Mutating an antibody Fv against a Raoultella transcriptional regulator

The surface covered by this antibody Fv was a patch of beta strands and adjoining loops on a helix-turn-helix transcriptional regulator from Raoultella. It combined small and hydrophobic side chains with positively charged arginine and lysine.

Target sequence: MGYMIKSDYHLPPLVFTAQEINALTLGLSWVCHNTDADFKRIAKSTLAKIHSVTPDKLKEHIEYQSLLTGPGERDEAFFPELRHAINHRHKVQIAYCAKNERRSSRVIWPVALVYMEECWLLAGWCELRKDFRHFRTDRIIQIALLADKYNESRIGLLRKWRAQKGLRLDDEY

Starting Fv: VH: QVQLLQSGAELVRPGSSVKISCKASGYTFTDYNMHWVKQRPGQGLEWIGQISPDDGTTHYNGNFRDKATLTADKSSSTAYMHLSSLTSEDSAVYFCARGDLENGPLDYWGQGTLVTVSA VL: DIQMTQSPASLSVSVGETVTITCRASENIAFMLIWYQQKQGKSPQLLVYAADELADGVPSRFSGSGSGTQYSLKINSLQSEDFGSYYCQHFFGGSLTFGAGTKLEIK

Predicted starting complex, target first:
């Protein structure tokens, strides 16, 4: 399969244990509850694919899960646009209203959307501050996807962000 | 007190180029962006572009991307706009203006530079 | 590109009257709307930024309002020094666009 250049890449056959199926199902259930409608549909389709290739005696681990997620309450506004900008290295202008109600605009080189206990964060390089900054997505009033792309590698920026801001990693990452 | 002092009026021929200067004083030059604005006689305002003097980063109105080139010299606190391939449509008053890094208001303006393109 | 529609194009009003000038953006520009005053033969001067914040030294008879796509500049109790041209401007989407302007003539 070395020359797949489209988004419809096929995986070779995989074998999963019951506990691996439980972990996958929990993760996909989380996506169904915590993301926008487009990504929720992707997660449901992925779950259906897993179900269809799972041996009959293991299907009940998918159908009758013992590990469950609650309904999501996070604001997912602008998520398709932000995912697109991250994936294509577009600069993004955001209209932001901070906790103290100060309004500001920023041009950001977005590198990640980060799930946190109380909110989603947009992580990126802020042109105004010349530093990495984090913006709660539920405080973004409006965004504009700019035609300009930033010149640095997204992976390179992501590595700088992790090193500077201390994202915890373990050996299993 | 903040002041933006522009170079004097220019009378030039079609097809030539001109470079307009904008000398800033009364504030830290690199803490603000410098913008350029065109106003044809009896017409409204048209944004040309901006430069961050700190690192030289520029953004242009698409209509001016092939017409204007913005530069800045930190040591002299002076911004420059180079206009190329001049036509009669380029006859206008050109302003420099200082912009806030966060909110984009143009809070101080130069006196304007009249450019007249005449055969 | 985001278009700004400013109205009216001109007004003739008496000292002491109240004037409202409007700007409509072709899309939501949040609070990224600015108002300038330009007296004849002079450079523009900042009046209002962030849609409703008065610039330093601007008299309180000026006020800005609006959100989304609709914005207004209001001048209460017009004074003789208020004549000139008024421009709105946005800075959303990576470029700046001015409205066409409103010429305010005091009669």
């Amino acid at each position: 399969m070395g020359y797949m250049i489209k988004s419809d890449y096929h995986l070779p056959p995989l074998v999963f244990t019951a506990q691996e199926i439980n972990a996958l199902t929990l993760g996909l259930s989380w996506v169904c509850h915590n993301t926008d409608a487009d990504f929720k549909r992707i997660a449901k389709s992925t779950l259906a694919k897993i179900h269809s290739v799972t041996p009959d005696k293991l299907k009940e681990h998918i159908e009758y899960q013992s590990l469950l997620t609650g309904p999501g309450e996070r604001d997912e506004a602008f998520f398709p646009e932000l995912r697109h900008a991250i994936n294509h290295r577009h600069k993004v202008q955001i209209a932001y209203c901070a906790k103290n109600e100060r309004r500001s605009s920023r041009v950001i080189w977005p590198v990640a959307l980060v799930y946190m206990e109380e909110c989603w964060l947009l992580a990126g390089w802020c042109e105004l501050r010349k530093d990495f900054r984090h913006f709660r997505t539920d405080r973004i009033i409006q965004i504009a996807l700019l035609a300009d792309k930033y010149n640095e590698s997204r992976i390179g920026l992501l590595r700088k962000w992790r090193a500077q801001k201390g994202l915890r990693l373990d050996d299993e990452y | 007190q903040v002041q933006l002092l522009q170079s004097g009026a220019e009378l030039v021929r079609p097809g030539s180029s001109v470079k307009i200067s904008c000398k800033a004083s009364g504030y830290t030059f690199t803490d603000y962006n410098m913008h350029w604005v065109k106003q044809r006689p009896g017409q409204g305002l048209e944004w040309i572009g901006q430069i961050s003097p700190d690192d030289g980063t520029t953004h242009y109105n698409g209509n001016f991307r092939d017409k204007a080139t913005l530069t800045a010299d930190k040591s002299s606190s002076t911004a420059y706009m180079h206009l190329s391939s001049l036509t009669s449509e380029d006859s206008a008053v050109y302003f420099c203006a200082r912009g806030d890094l966060e909110n984009g208001p143009l809070d101080y303006w130069g006196q304007g530079t009249l450019v007249t393109v005449s055969a | 590109d985001i278009q700004m529609t400013q109205s009216p194009a001109s007004l003739s009003v008496s000292v002491g009257e109240t004037v409202t000038i409007t700007c409509r953006a072709s899309e939501n520009i949040a609070f990224m709307l600015i108002w300038y005053q330009q007296k004849q033969g002079k450079s523009p001067q900042l009046l209002v930024y962030a849609a409703d914040e008065l610039a330093d030294g601007v008299p309180s008879r000026f006020s800005g309002s609006g959100s989304g796509t609709q914005y207004s500049l209001k001048i209460n109790s017009l004074q003789s020094e208020d004549f000139g041209s008024y421009y709105c401007q946005h800075f959303f989407g990576g470029s700046l666009t001015f409205g066409a302007g409103t010429k305010l003539e005091i009669k």

All structures and effects on binding were computational predictions, and none was measured. Binder residues are marked HC (heavy chain) or LC (light chain), and unmarked residues belong to the target. Numbering runs sequentially along each chain.

At the start, LC Phe31 lay against target Ala95, Arg103, Ser104 and Ile141, while LC Phe92 covered Gln142, Ile143 and Ala144. Salt bridges joined LC Asp52 and LC Glu53 to Arg103, HC Glu102 to Arg106 and Arg129, and HC Asp54 to Lys130.

In step 1, HC D55S, LC N28V and LC G94P, applied to the starting Fv, yielded a far looser predicted binder. HC Asp55 had made no steady contact, LC Asn28 had grazed Gln142, and LC Gly94 had brushed Gln93 and Leu146. The mutant could not be placed reliably on the target. Proline may have distorted CDR-L3, whose backbone hydrogen-bonded to Gln93, but no single mutation could be blamed.

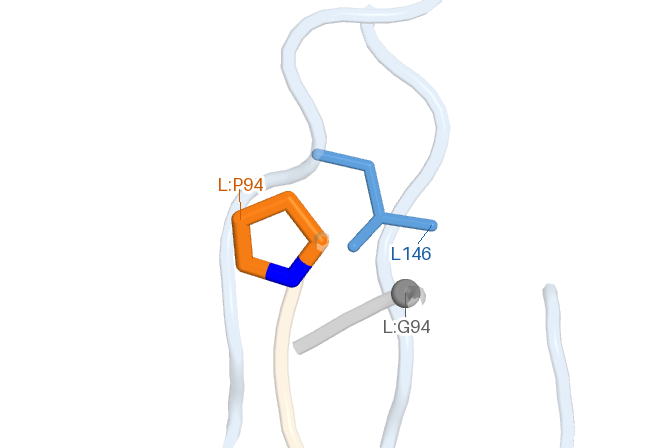
LC G94P near target Leu146, with the old side chain in gray, the new one in orange and the target in blue. Each close-up shows one of several predicted models, with close polar atoms joined by dashes; a bond that most other predictions lack is treated as absent in the text.

According to the prediction, HC D55R and LC F31I in step 2 made the binder much worse at holding the target. No dependable binding pose emerged. Branched isoleucine may have fitted poorly where the flat ring of LC Phe31 had lain, although the added arginine could also have been unwelcome near a positive surface.

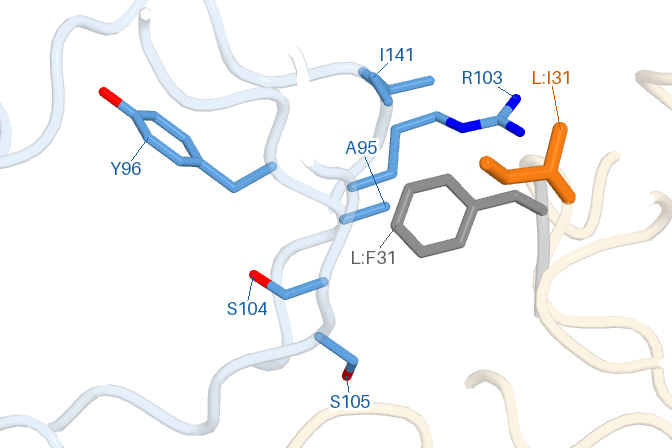
LC F31I with target Ala95, Arg103, Ser104 and Ile141.

With HC D54E, HC D55N and HC E102T in place for step 3, predicted binding was about the same as at the start. HC Glu54 lost the salt bridge to Lys130, and HC Asn55 made no lasting contact. HC Thr102 gave up the arginine bridges but packed against Ser105 and Leu128, and LC Phe91 also reached Ser105. New packing perhaps offset the lost charge pairs. The starting Fv remained the current lead.

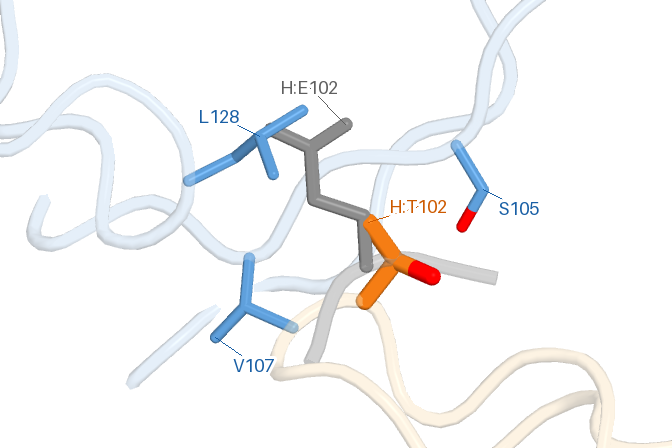
HC E102T near target Ser105, Val107 and Leu128, with the old binder overlaid on the new pose.

In the model for step 4, LC M32L appeared to leave the Fv better at binding. Methionine had touched Gln93, Ala95 and Ser105, whereas leucine rested on Ser105 alone. Meanwhile, HC Glu102 gained packing against Ser104, and LC Phe92 against Gln93. The shorter, less flexible side chain may have let the surrounding loops settle closer. This variant became the current lead.

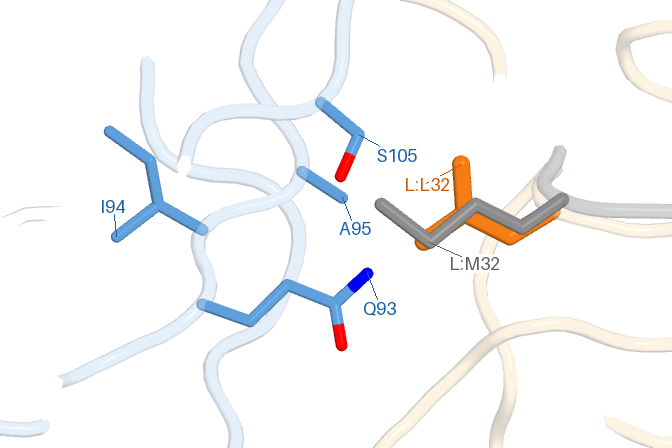
LC M32L with target Gln93, Ala95 and Ser105.

In step 5, LC F31I and LC E53T, placed in the current lead, seemed highly unfavorable to predicted binding. The pair removed both the aromatic ring lying against Arg103 and a salt bridge to that arginine, and the pose became uncertain. Seeing LC F31I in another setback cast suspicion on it, though it again had company.

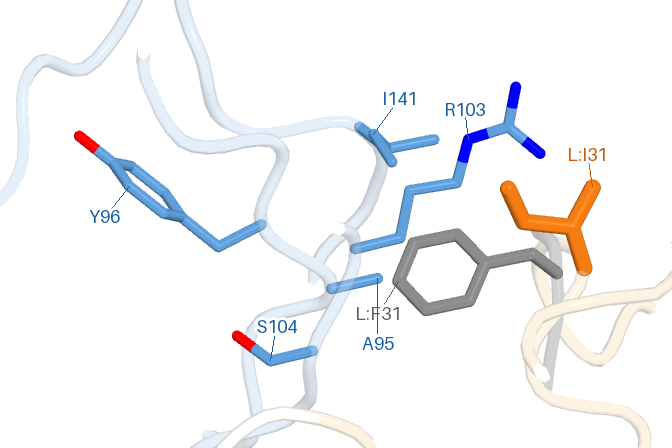
LC F31I with target Ala95, Tyr96, Arg103 and Ile141.

Versus the current lead, the HC L101Q variant of step 6 was predicted to bind about equally well. Leucine and glutamine both only skimmed Ser105 and Leu128, suggesting that the position was too lightly engaged for polarity to matter. The mutation was set aside.

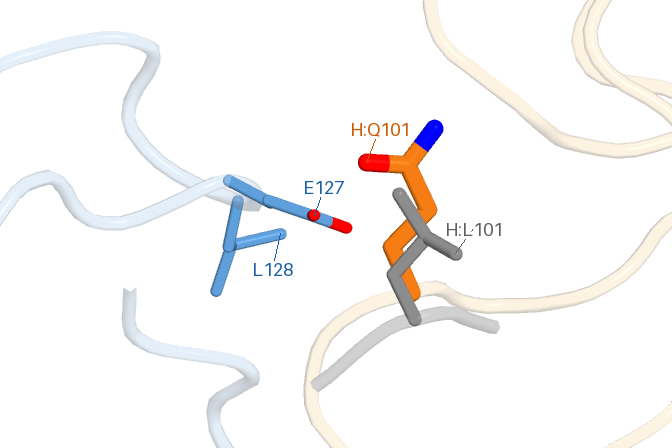
HC L101Q beside target Glu127 and Leu128.

Step 7 applied HC G104L, LC A30G and LC A50V, which yielded a tighter predicted binder. HC Leu104 reached Ser105, where glycine had made no steady contact. LC Val50 packed against Arg103, which alanine had held through a backbone hydrogen bond. LC Gly30 gave up packing on Ile141 and merely grazed it and Gln142. Added hydrophobic bulk plausibly filled space over the strands, though the credit could not be divided. All three mutations were carried forward.

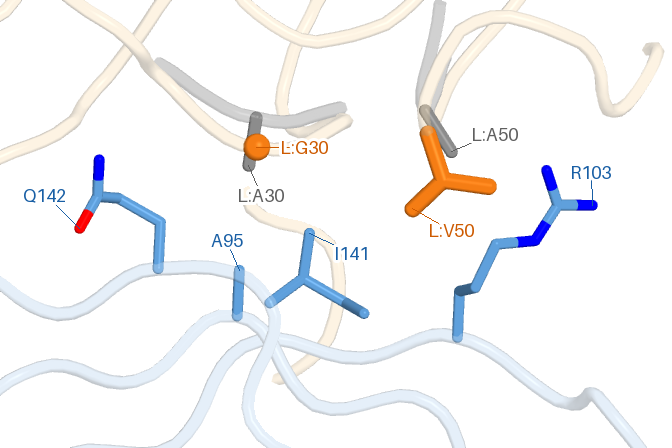
LC A30G and LC A50V with target Ala95, Arg103, Ile141 and Gln142.

According to the prediction for step 8, HC P105Q made the binder no better or worse at holding the target. Neither residue engaged the target consistently, and CDR-H3 apparently did not need the rigidity of proline there. The current lead was unchanged.

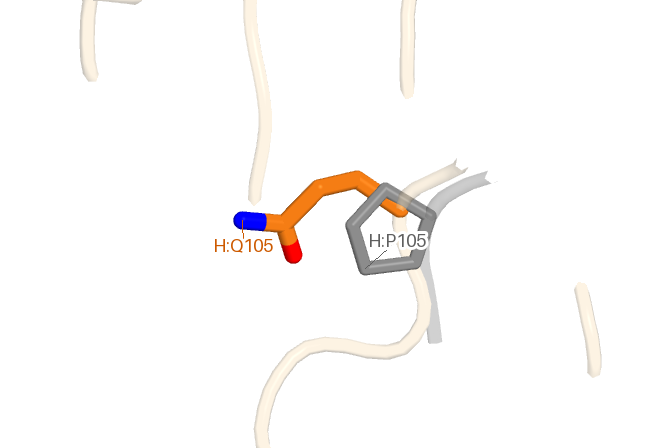
HC P105Q, with no target residue close enough to be drawn.

With HC E102L in place for step 9, computed binding was weaker than for the current lead. Leucine preserved the packing against Ser104 and Leu128 but lost the salt bridge to Arg106 and a backbone-to-backbone hydrogen bond with Ser105. Because uncharged threonine had been tolerated among the mutations of step 3, charge was probably only part of the explanation. The backbone pairing, absent at the start, may have come to matter.

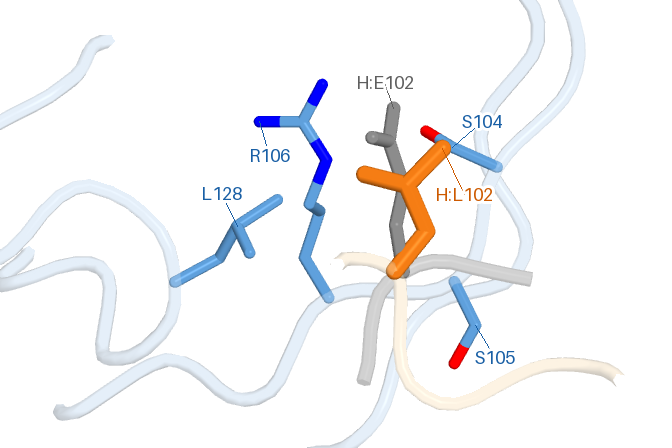
HC E102L with target Ser104, Ser105, Arg106 and Leu128.

As modelled in step 10, LC L32H appeared to leave the Fv far worse at binding. Histidine still packed against Ala95 and Ser105 and added a hydrogen bond to Ser105, whose backbone also gained one from HC Asn103. However, HC Glu102 lost its backbone pairing with Ser105, and LC Phe31 slipped off Tyr96 and Ile141. The polar ring seemingly won local bonds at the expense of its neighbors' fit.

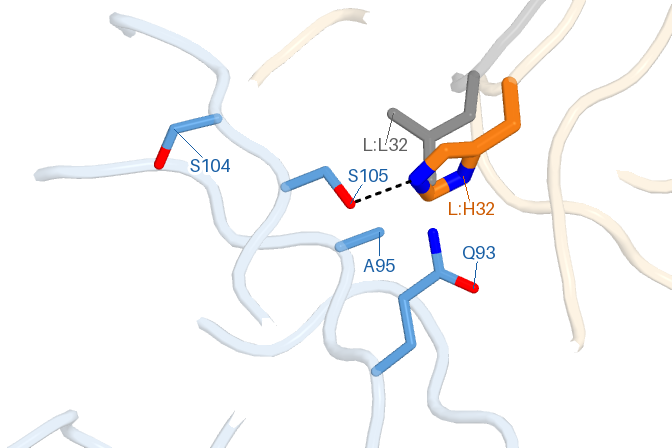
LC L32H with target Gln93, Ala95, Ser104 and Ser105.

In step 11, HC N103D seemed unfavorable to predicted binding when placed in the current lead. Asparagine had hydrogen-bonded to the backbone of target Arg103, whereas aspartate only brushed Ser105. A hydrogen bond between HC His59 and Asp148 also disappeared. A further negative charge beside HC Glu102 may have shifted the loop and, with it, the seating of the heavy chain.

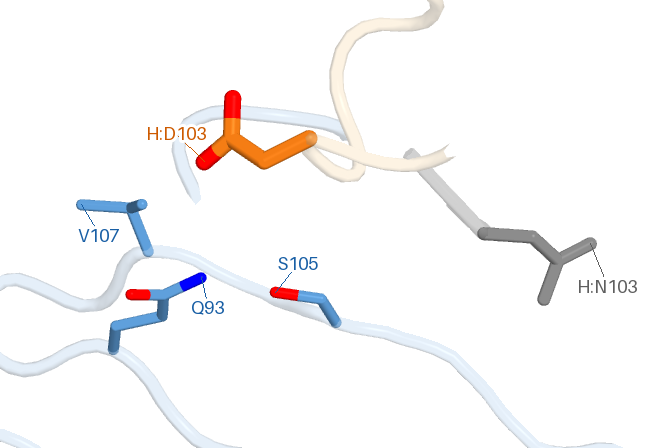
HC N103D near target Gln93, Ser105 and Val107, with the old binder overlaid on the new pose.

Versus the current lead, the step 12 variant with HC H59R and LC F31V was predicted to bind far worse. HC His59 had bonded to Asp148, and LC Phe31 had spanned Ala95, Tyr96, Arg103, Ser104 and Ile141. The mutant gave no trustworthy pose. Valine was probably too small to cover that patch, though the arginine may have contributed.

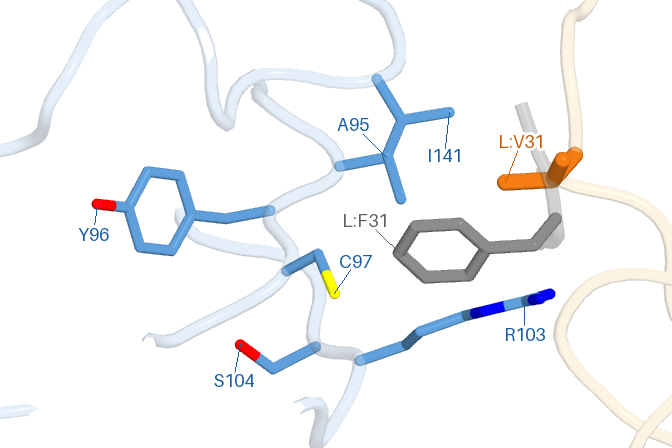
LC F31V with target Ala95, Tyr96, Arg103, Ser104 and Ile141.

HC L104I and LC F31D, applied in step 13, yielded a looser predicted binder. HC Ile104 lost leucine's contact with Ser105. LC Asp31 packed against Arg103 and formed a salt bridge with it, but left the rest of the phenylalanine's patch. HC His59 also let go of Asp148, and HC Glu102 of Ser104. The new charge pair may have helped preserve a pose without repaying these losses.

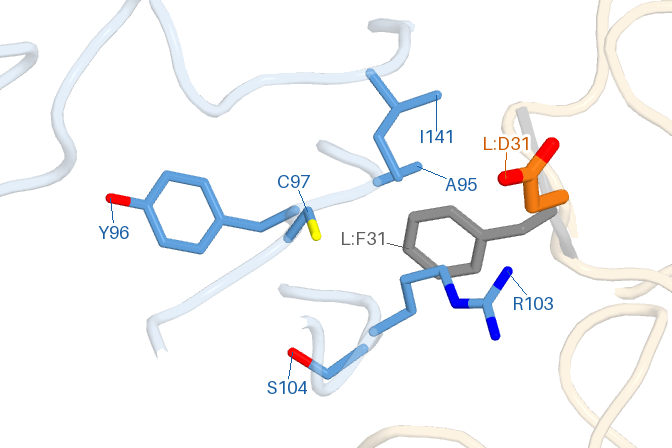
LC F31D with target Ala95, Tyr96, Arg103, Ser104 and Ile141.

According to the prediction, HC L101Q and HC N103T in step 14 made the binder better at holding the target. HC Gln101 traded packing on Leu128 for a light touch there and at Ser105. HC Thr103 only grazed Arg103, without asparagine's hydrogen bond. These contacts did not explain the gain. The neutral result for HC L101Q in step 6 pointed toward threonine, but came from an earlier lead. Both mutations were kept.

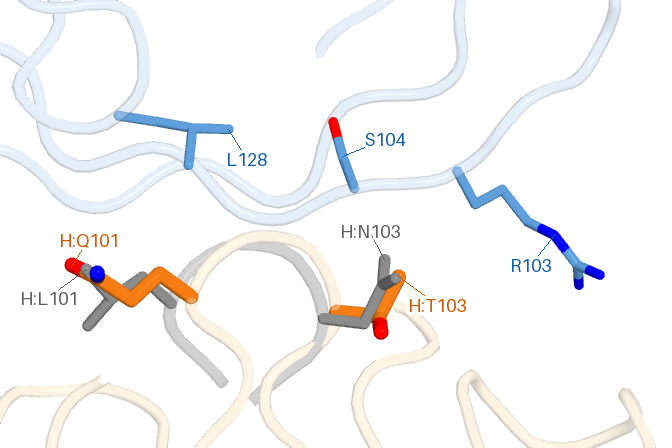
HC L101Q and HC N103T with target Arg103, Ser104 and Leu128.

With HC D54G in place for step 15, predicted binding was about the same as for the current lead. Glycine lost the salt bridge to Lys130 and made no steady contact instead. As in step 3, that bridge seemed dispensable, perhaps because water competed for the charges. The mutation was not adopted.

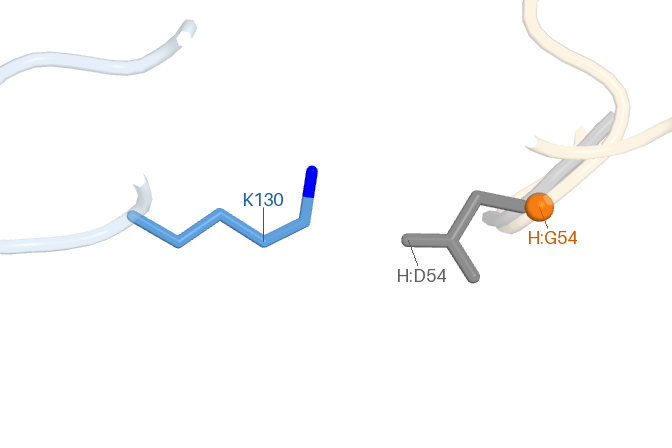
HC D54G beside target Lys130.

The best design overall came from step 14 and was predicted to bind far better than the starting Fv, with a confidently modelled interface. It carried HC L101Q, HC N103T, HC G104L, LC A30G, LC M32L and LC A50V.

Final Fv: VH: QVQLLQSGAELVRPGSSVKISCKASGYTFTDYNMHWVKQRPGQGLEWIGQISPDDGTTHYNGNFRDKATLTADKSSSTAYMHLSSLTSEDSAVYFCARGDQETLPLDYWGQGTLVTVSA VL: DIQMTQSPASLSVSVGETVTITCRASENIGFLLIWYQQKQGKSPQLLVYVADELADGVPSRFSGSGSGTQYSLKINSLQSEDFGSYYCQHFFGGSLTFGAGTKLEIK

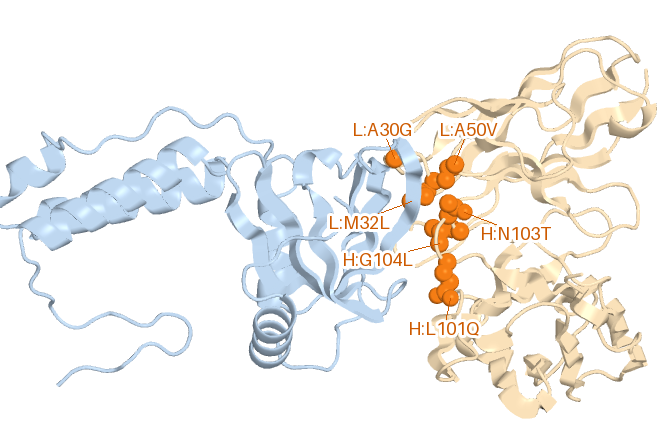
The final complex, with the target in pale blue, the binder in pale orange and side chains that differ from the start as orange spheres.

Against this target, the predictions favored close hydrophobic packing over the strands: a broad aromatic ring at LC 31, leucine at LC 32 and, as part of a joint change, leucine at HC 104 and valine at LC 50. They also favored glutamate over leucine at HC 102, where it ended up pairing with the Ser105 backbone and bridging to target Arg102. LC Phe92, the CDR-L3 backbone bonds to Gln93, and the acids at LC 52 and LC 53 facing Arg103 persisted, though none was tested alone. HC 54, HC 101 and HC 105 tolerated the changes tried, and HC 103 suited a neutral polar residue. The predictions disfavored histidine at LC 32, aspartate at HC 103, the combination that put proline at LC 94, and every combination that removed the ring of LC Phe31.